The surface we are looking at belongs to cyclic pyranopterin monophosphate synthase. It is a largely hydrophobic patch formed by neighbouring helices, with a glycine-containing loop on one side and charged residues around the rim. A minibinder of 65 residues covers it with a pair of helices. Every structure and outcome here comes from computation, and none has been measured.

Here is the target: MLHLLSRPLPDMQDKHSPRLTHFNAAGEAAMVDIADKPVTDRLGVARGRITMQPSTWAMIQEGSAKKGDVLGVARLAGIMAVKRTADLIPLCHPLPVTAITVDFRNDTPGEVEIEVRVRTSGRTGVEMEALTGVSVTALTIYDMCKAVDRGMIISDIRVVEKSGGKSGHFRQD

And here is the starting binder: GFSPEERKQMIETLKGMIQSNKERLKELKNSDNPKLSPEEQKEMRETIKRIIAYLERMLKRLENQ

From the binder's first helix, Met10 and Leu14 lie against target Leu76, while Ser20 and Asn21 hydrogen-bond to the target's loop backbone. From the second helix, Arg50 and Tyr54 engage target Asp143, and hydrophobic side chains cover target Met144, Val73 and Met80. At each step we compare one change in the binder with the parent sequence, meaning the best design so far.

We begin with K35H, which leaves predicted binding about the same. Position 35 lies in the loop joining the binder's helices, and neither lysine nor histidine keeps in contact with the target from there. The parent sequence stays as it is.

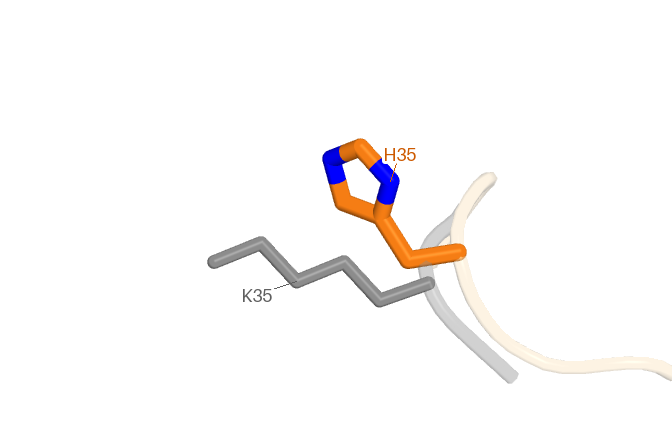
K35H, with the old side chain gray and the new one orange; target residues, blue in close-ups, are too distant to appear here. Only one of the repeated predictions is pictured each time, with dashes for its possible hydrogen bonds; a bond that most other predictions lack is treated as absent in the text.

Next comes R24L, and the modelled interface deteriorates sharply. Arg24, on the binder's first helix, only grazes target Gly63, yet with leucine the binder cannot be placed on the target with confidence. So light a contact does not explain so large a loss. We keep arginine.

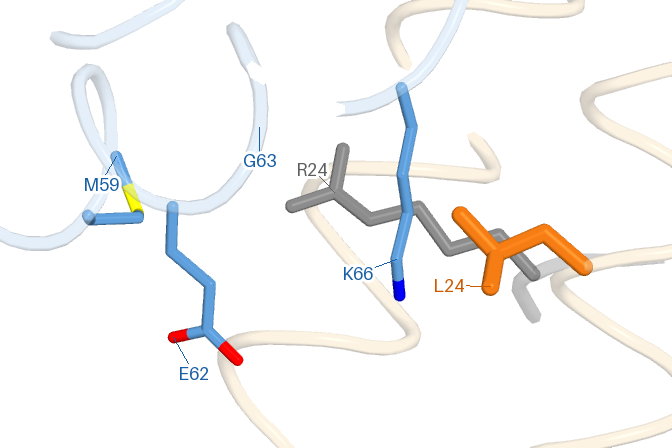
R24L beside target Met59, Glu62, Gly63 and Lys66.

With T13L, predicted binding is essentially unchanged. Thr13, on the first helix, has no lasting contact with the target. Leucine reaches target Leu76, and binder Met17 picks up target Val73. Added hydrophobic contact, then, need not bring an advantage, and the change is left behind.

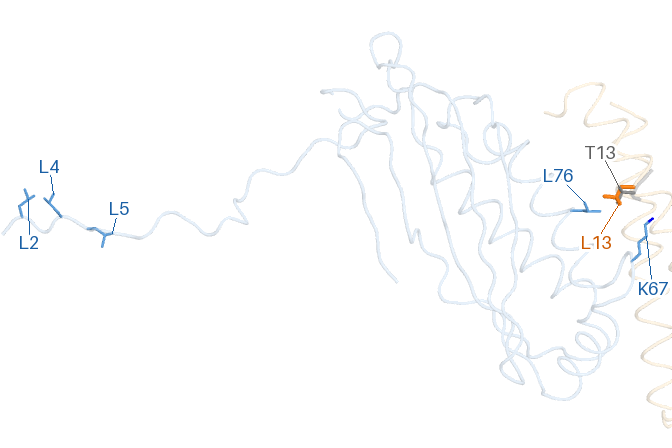
T13L with target Leu2, Leu4, Leu5, Lys67 and Leu76.

Now take I51M, which is predicted to boost binding. On the binder's second helix, Ile51 rests against target Met144. Methionine keeps that contact and extends to target Asp69, Val70 and Val73. Its longer, unbranched side chain probably fills space that isoleucine cannot reach, where the target's loop runs into a helix. Met51 enters the parent sequence.

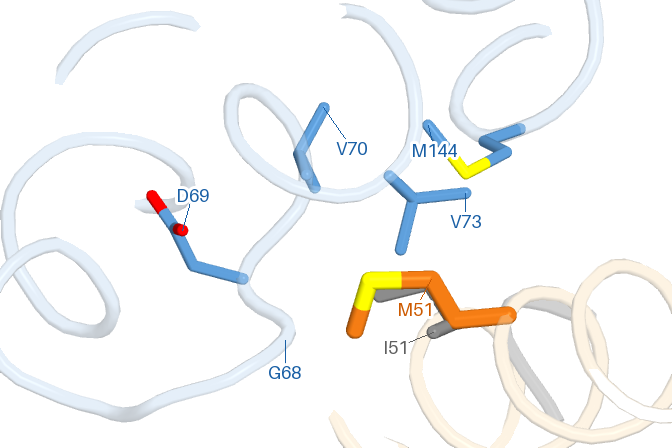
I51M among target Gly68, Asp69, Val70, Val73 and Met144.

The step K29Q makes no appreciable difference to the modelled interface. This position on the first helix stays clear of the target with either side chain, so its positive charge seems to matter little. We retain lysine.

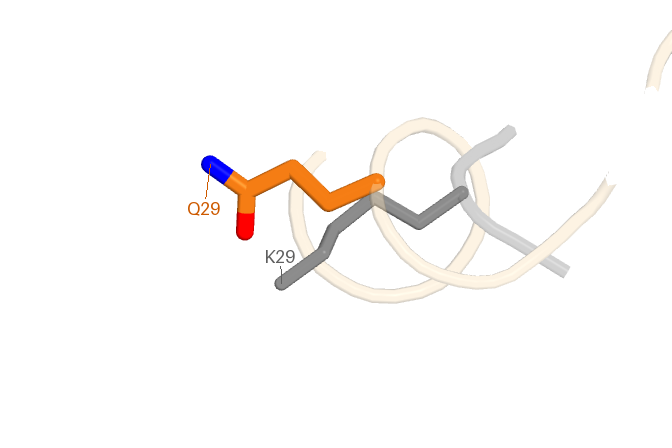
K29Q, with no target residue near enough to be drawn.

With R24F, predicted binding diminishes greatly. In the current parent sequence, Arg24 leans on target Lys66; with phenylalanine there is no reliable arrangement of the complex to inspect. Perhaps this edge of the site suits a flexible side chain with a water-friendly tip better than a hydrophobic one, but that is an inference. Arginine stays.

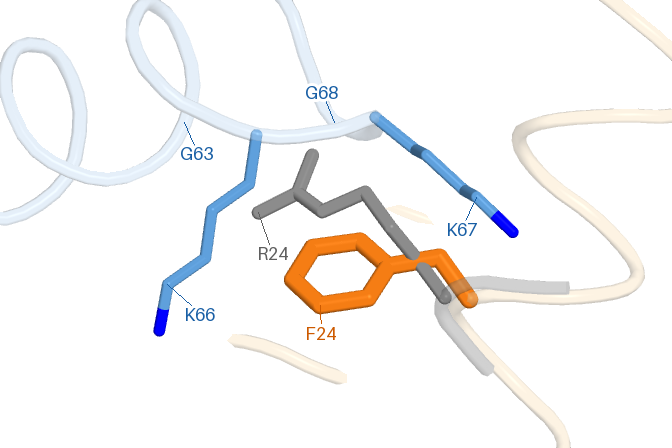
R24F near target Gly63, Lys66, Lys67 and Gly68.

What about M51L? The modelled interface deteriorates. Leucine meets the same target residues as methionine, namely Asp69, Val70, Val73 and Met144, although binder Met44 loses touch with target Met59. Having the same neighbours does not guarantee the same fit. Leucine, like isoleucine, is branched, and may settle into this space less easily. We carry methionine on.

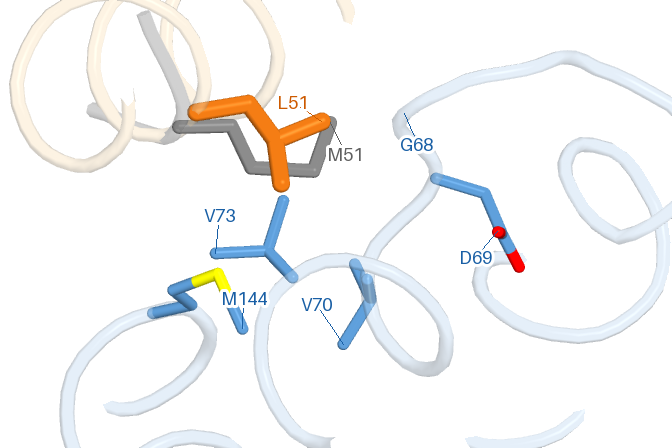
M51L surrounded by target Gly68, Asp69, Val70, Val73 and Met144.

We turn to G16Q, where predicted binding holds level. Gly16, on the first helix, just brushes target Lys67, whereas glutamine lies along that lysine and hydrogen-bonds to it. A bond between flexible polar side chains may gain little over their bonds with water. The parent sequence keeps glycine.

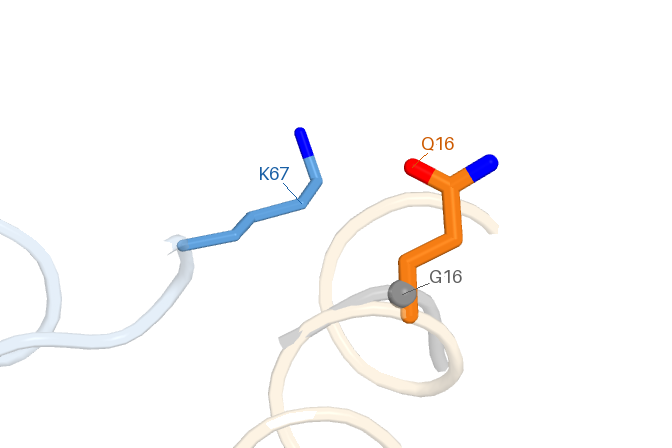
G16Q next to target Lys67.

The change F2V is predicted to diminish binding. Phe2, in the binder's N-terminal loop, spreads over target Ile79, Met80 and Lys83, and valine reaches only the lysine. Farther away, binder Tyr54 switches its hydrogen bond from target Asp143 to Thr140. The likely cost is the hydrophobic surface that the smaller side chain leaves uncovered, and phenylalanine remains.

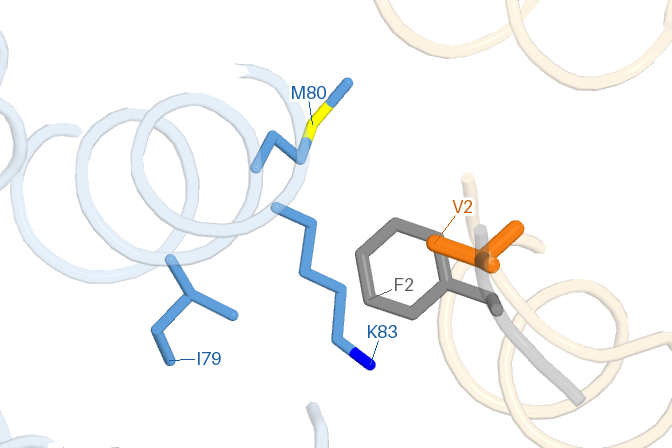
F2V with target Ile79, Met80 and Lys83.

Moving to R61E, we see the modelled interface improve. Arg61, near the end of the binder's second helix, puts a positive charge close to target Arg84. Glutamate forms a salt bridge with that same arginine. Turning repulsion into attraction is the natural explanation, and it appears to outweigh the loss of contact between binder Met10 and target Leu76. Glu61 joins Met51 in the parent sequence.

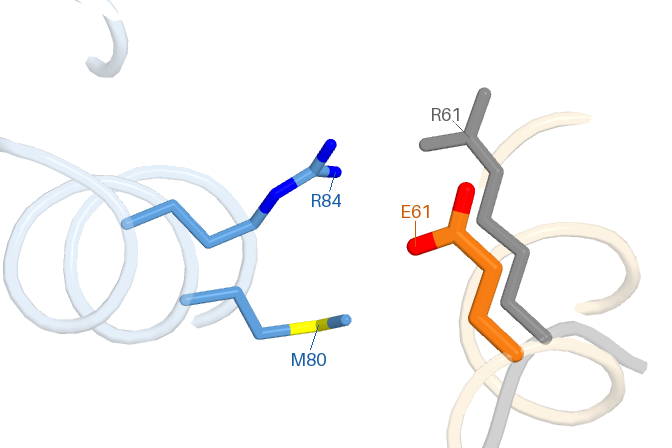
R61E alongside target Met80 and Arg84.

Then we have F2N, and the modelled interface deteriorates. Asparagine touches target Lys83 and hydrogen-bonds to it, but gives up the ring's contacts with target Ile79 and Met80. The backbone of binder Gly1 also loses its hydrogen bond to that lysine. Taken with valine, this suggests that the site calls for a large hydrophobic group, which a polar contact does not replace. We keep Phe2.

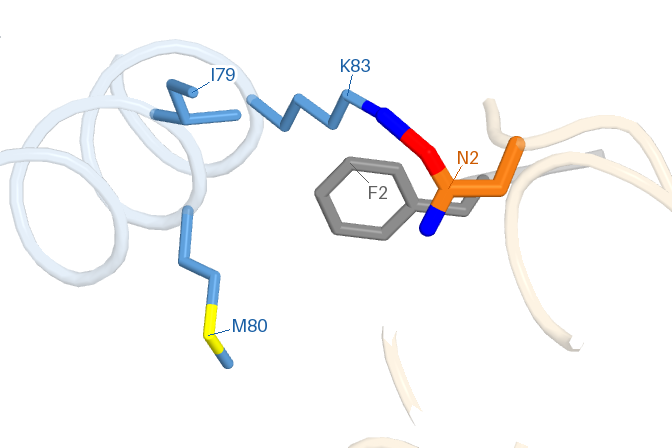
F2N beside target Ile79, Met80 and Lys83.

G16Q comes up again, now with Glu61 present, and the prediction scarcely moves. As before, glutamine turns a glancing touch on target Lys67 into closer contact and a hydrogen bond. That bond brings no clear benefit in either background, so glycine stays.

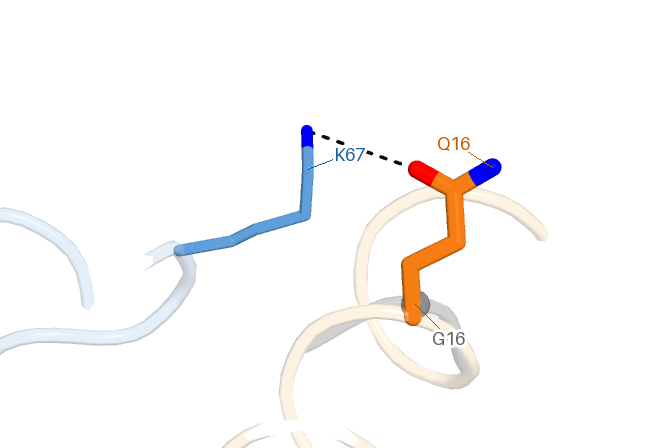
G16Q and the neighbouring target residue Lys67.

With M10F, the modelled interface is neither better nor worse. Met10, on the first helix, currently sits against target Met80. Phenylalanine meets target Leu76 and Ile79 instead, while binder Phe2 loses its own contact with Ile79. The rings may be competing for the same surface, with gain and loss cancelling. The change is not carried forward.

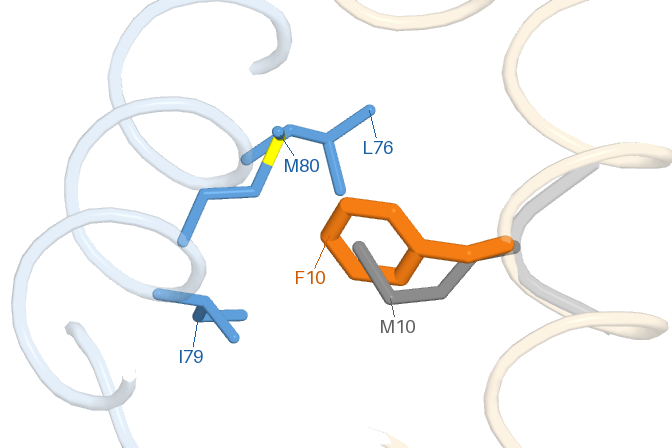
M10F near target Leu76, Ile79 and Met80.

Consider R24P, which is predicted to diminish binding severely. Proline gives up the arginine's contact with target Lys66 and finds no stable partner. Elsewhere, binder Met17 gains target Gly72 and Val73, binder Asn21 settles against target Gly68, and binder Met44 leaves target Met59. Proline lacks the backbone hydrogen that a helix normally uses for bonding, so these shifts may reflect a distorted first helix. The parent sequence is unchanged.

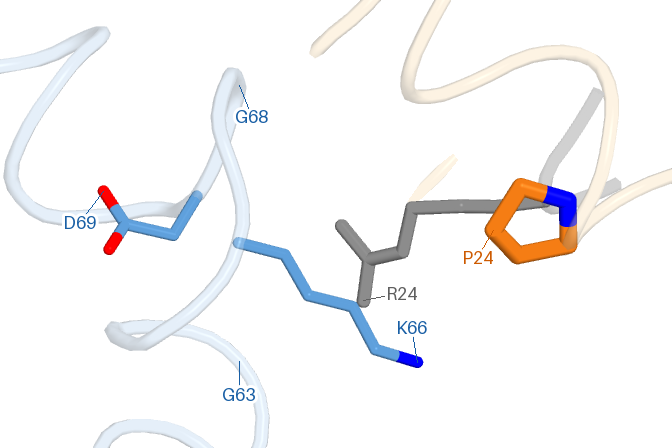
R24P with target Gly63, Lys66, Gly68 and Asp69.

At the same position, R24W makes the modelled interface deteriorate. Tryptophan retains the contact with target Lys66 and adds Gly63. Binder Glu27 gains a salt bridge to that lysine and binder Thr47 meets target Met59, while binder Gly1 loses its backbone hydrogen bond to target Lys83. The gains may be why the setback is smaller than with leucine, phenylalanine or proline, but the contacts do not readily explain arginine's advantage. We stay with Arg24.

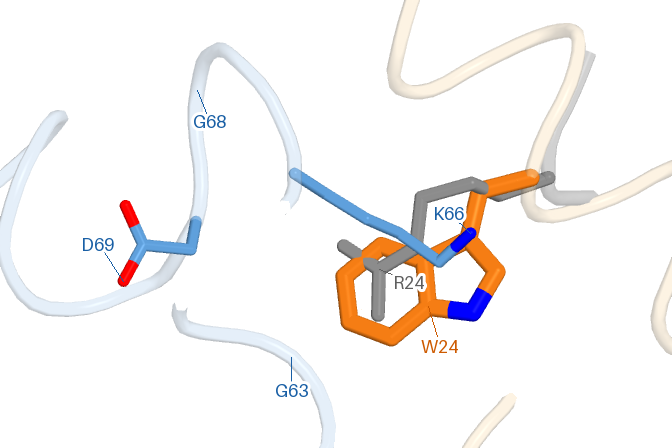
R24W beside target Gly63, Lys66, Gly68 and Asp69.

For L14F, the prediction is diminished binding. Leu14, on the first helix, lies against target Leu76. Phenylalanine touches both Leu76 and Met80 of the target, but binder Met58 loses its contact with Leu76. The ring plausibly crowds a region where the binder's helices already fit well, and leucine is retained.

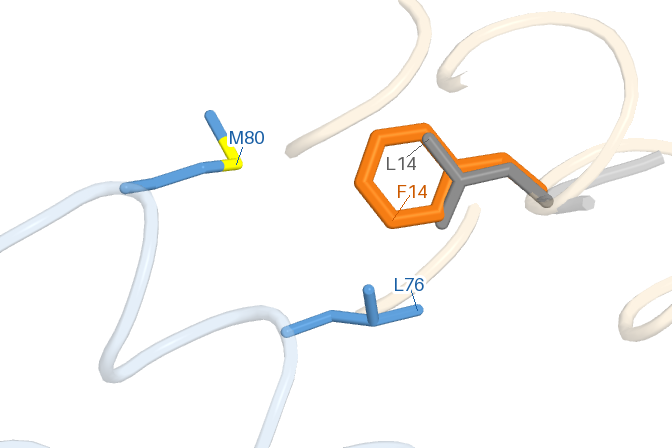
L14F against target Leu76 and Met80.

Now T47V: the modelled interface improves. Thr47, on the second helix, only skims target Met59, Val70, Met144 and Val148, whereas valine makes firm contact with Met59. The side chains have nearly the same shape, with a methyl group replacing the hydroxyl. Among these nonpolar neighbours, that probably avoids the cost of partly burying a polar group. Val47 goes into the parent sequence.

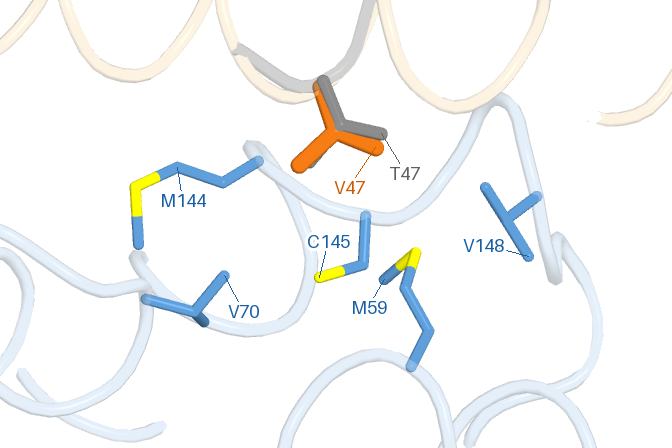
T47V among target Met59, Val70, Met144, Cys145 and Val148.

On this background, K35H leaves predicted binding much as it was. The binder's connecting loop still offers neither lysine nor histidine a persistent contact with the target at this position, and Lys35 stays.

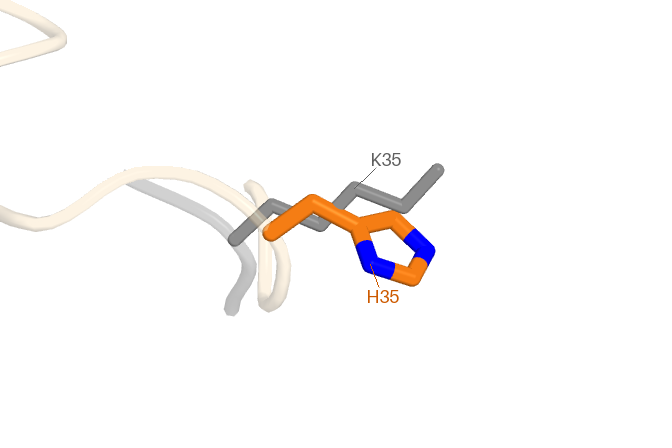
K35H, with no target residue within drawing distance.

The best design overall is therefore T47V+I51M+R61E, and its modelled interface is far better than the starting one and confidently predicted. Here is its sequence: GFSPEERKQMIETLKGMIQSNKERLKELKNSDNPKLSPEEQKEMREVIKRMIAYLERMLKELENQ

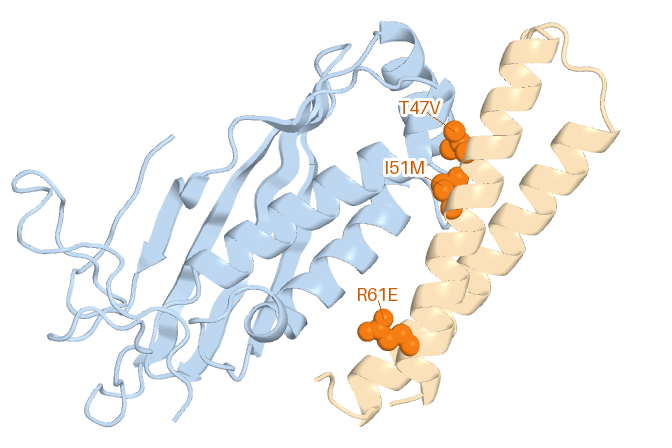
The whole final complex, with the target pale blue, the binder pale orange and the side chains of T47V+I51M+R61E as orange spheres.

So what does this target want from a binder? The predictions favor a well-fitted hydrophobic face on the second helix: a small nonpolar valine at 47 against target Met59, and a long, flexible methionine at 51 reaching target Val70, Val73 and Met144. Binder Leu14, Leu55, Met58 and Leu62 continue that surface over target Val73, Leu76 and Met80, and a large ring at binder position 2 covers target Ile79 and Met80.

Around the rim, they favor a negative charge at binder position 61, facing target Arg84, and arginine at 24 over every replacement tried. Binder Ser20 and Asn21 hold the backbone of target Lys67 and Gly68, and binder Arg50 and Tyr54 hold target Asp143, although no step tests those side chains.

The predictions advise against a small side chain at binder position 2, an aromatic ring at 14, hydrophobic residues or proline at 24, branching at 51 and a positive charge at 61. Extra contacts alone, as at 13 and 16, bring no clear gain. What they reward is a side chain whose shape, polarity and charge match the piece of target it faces.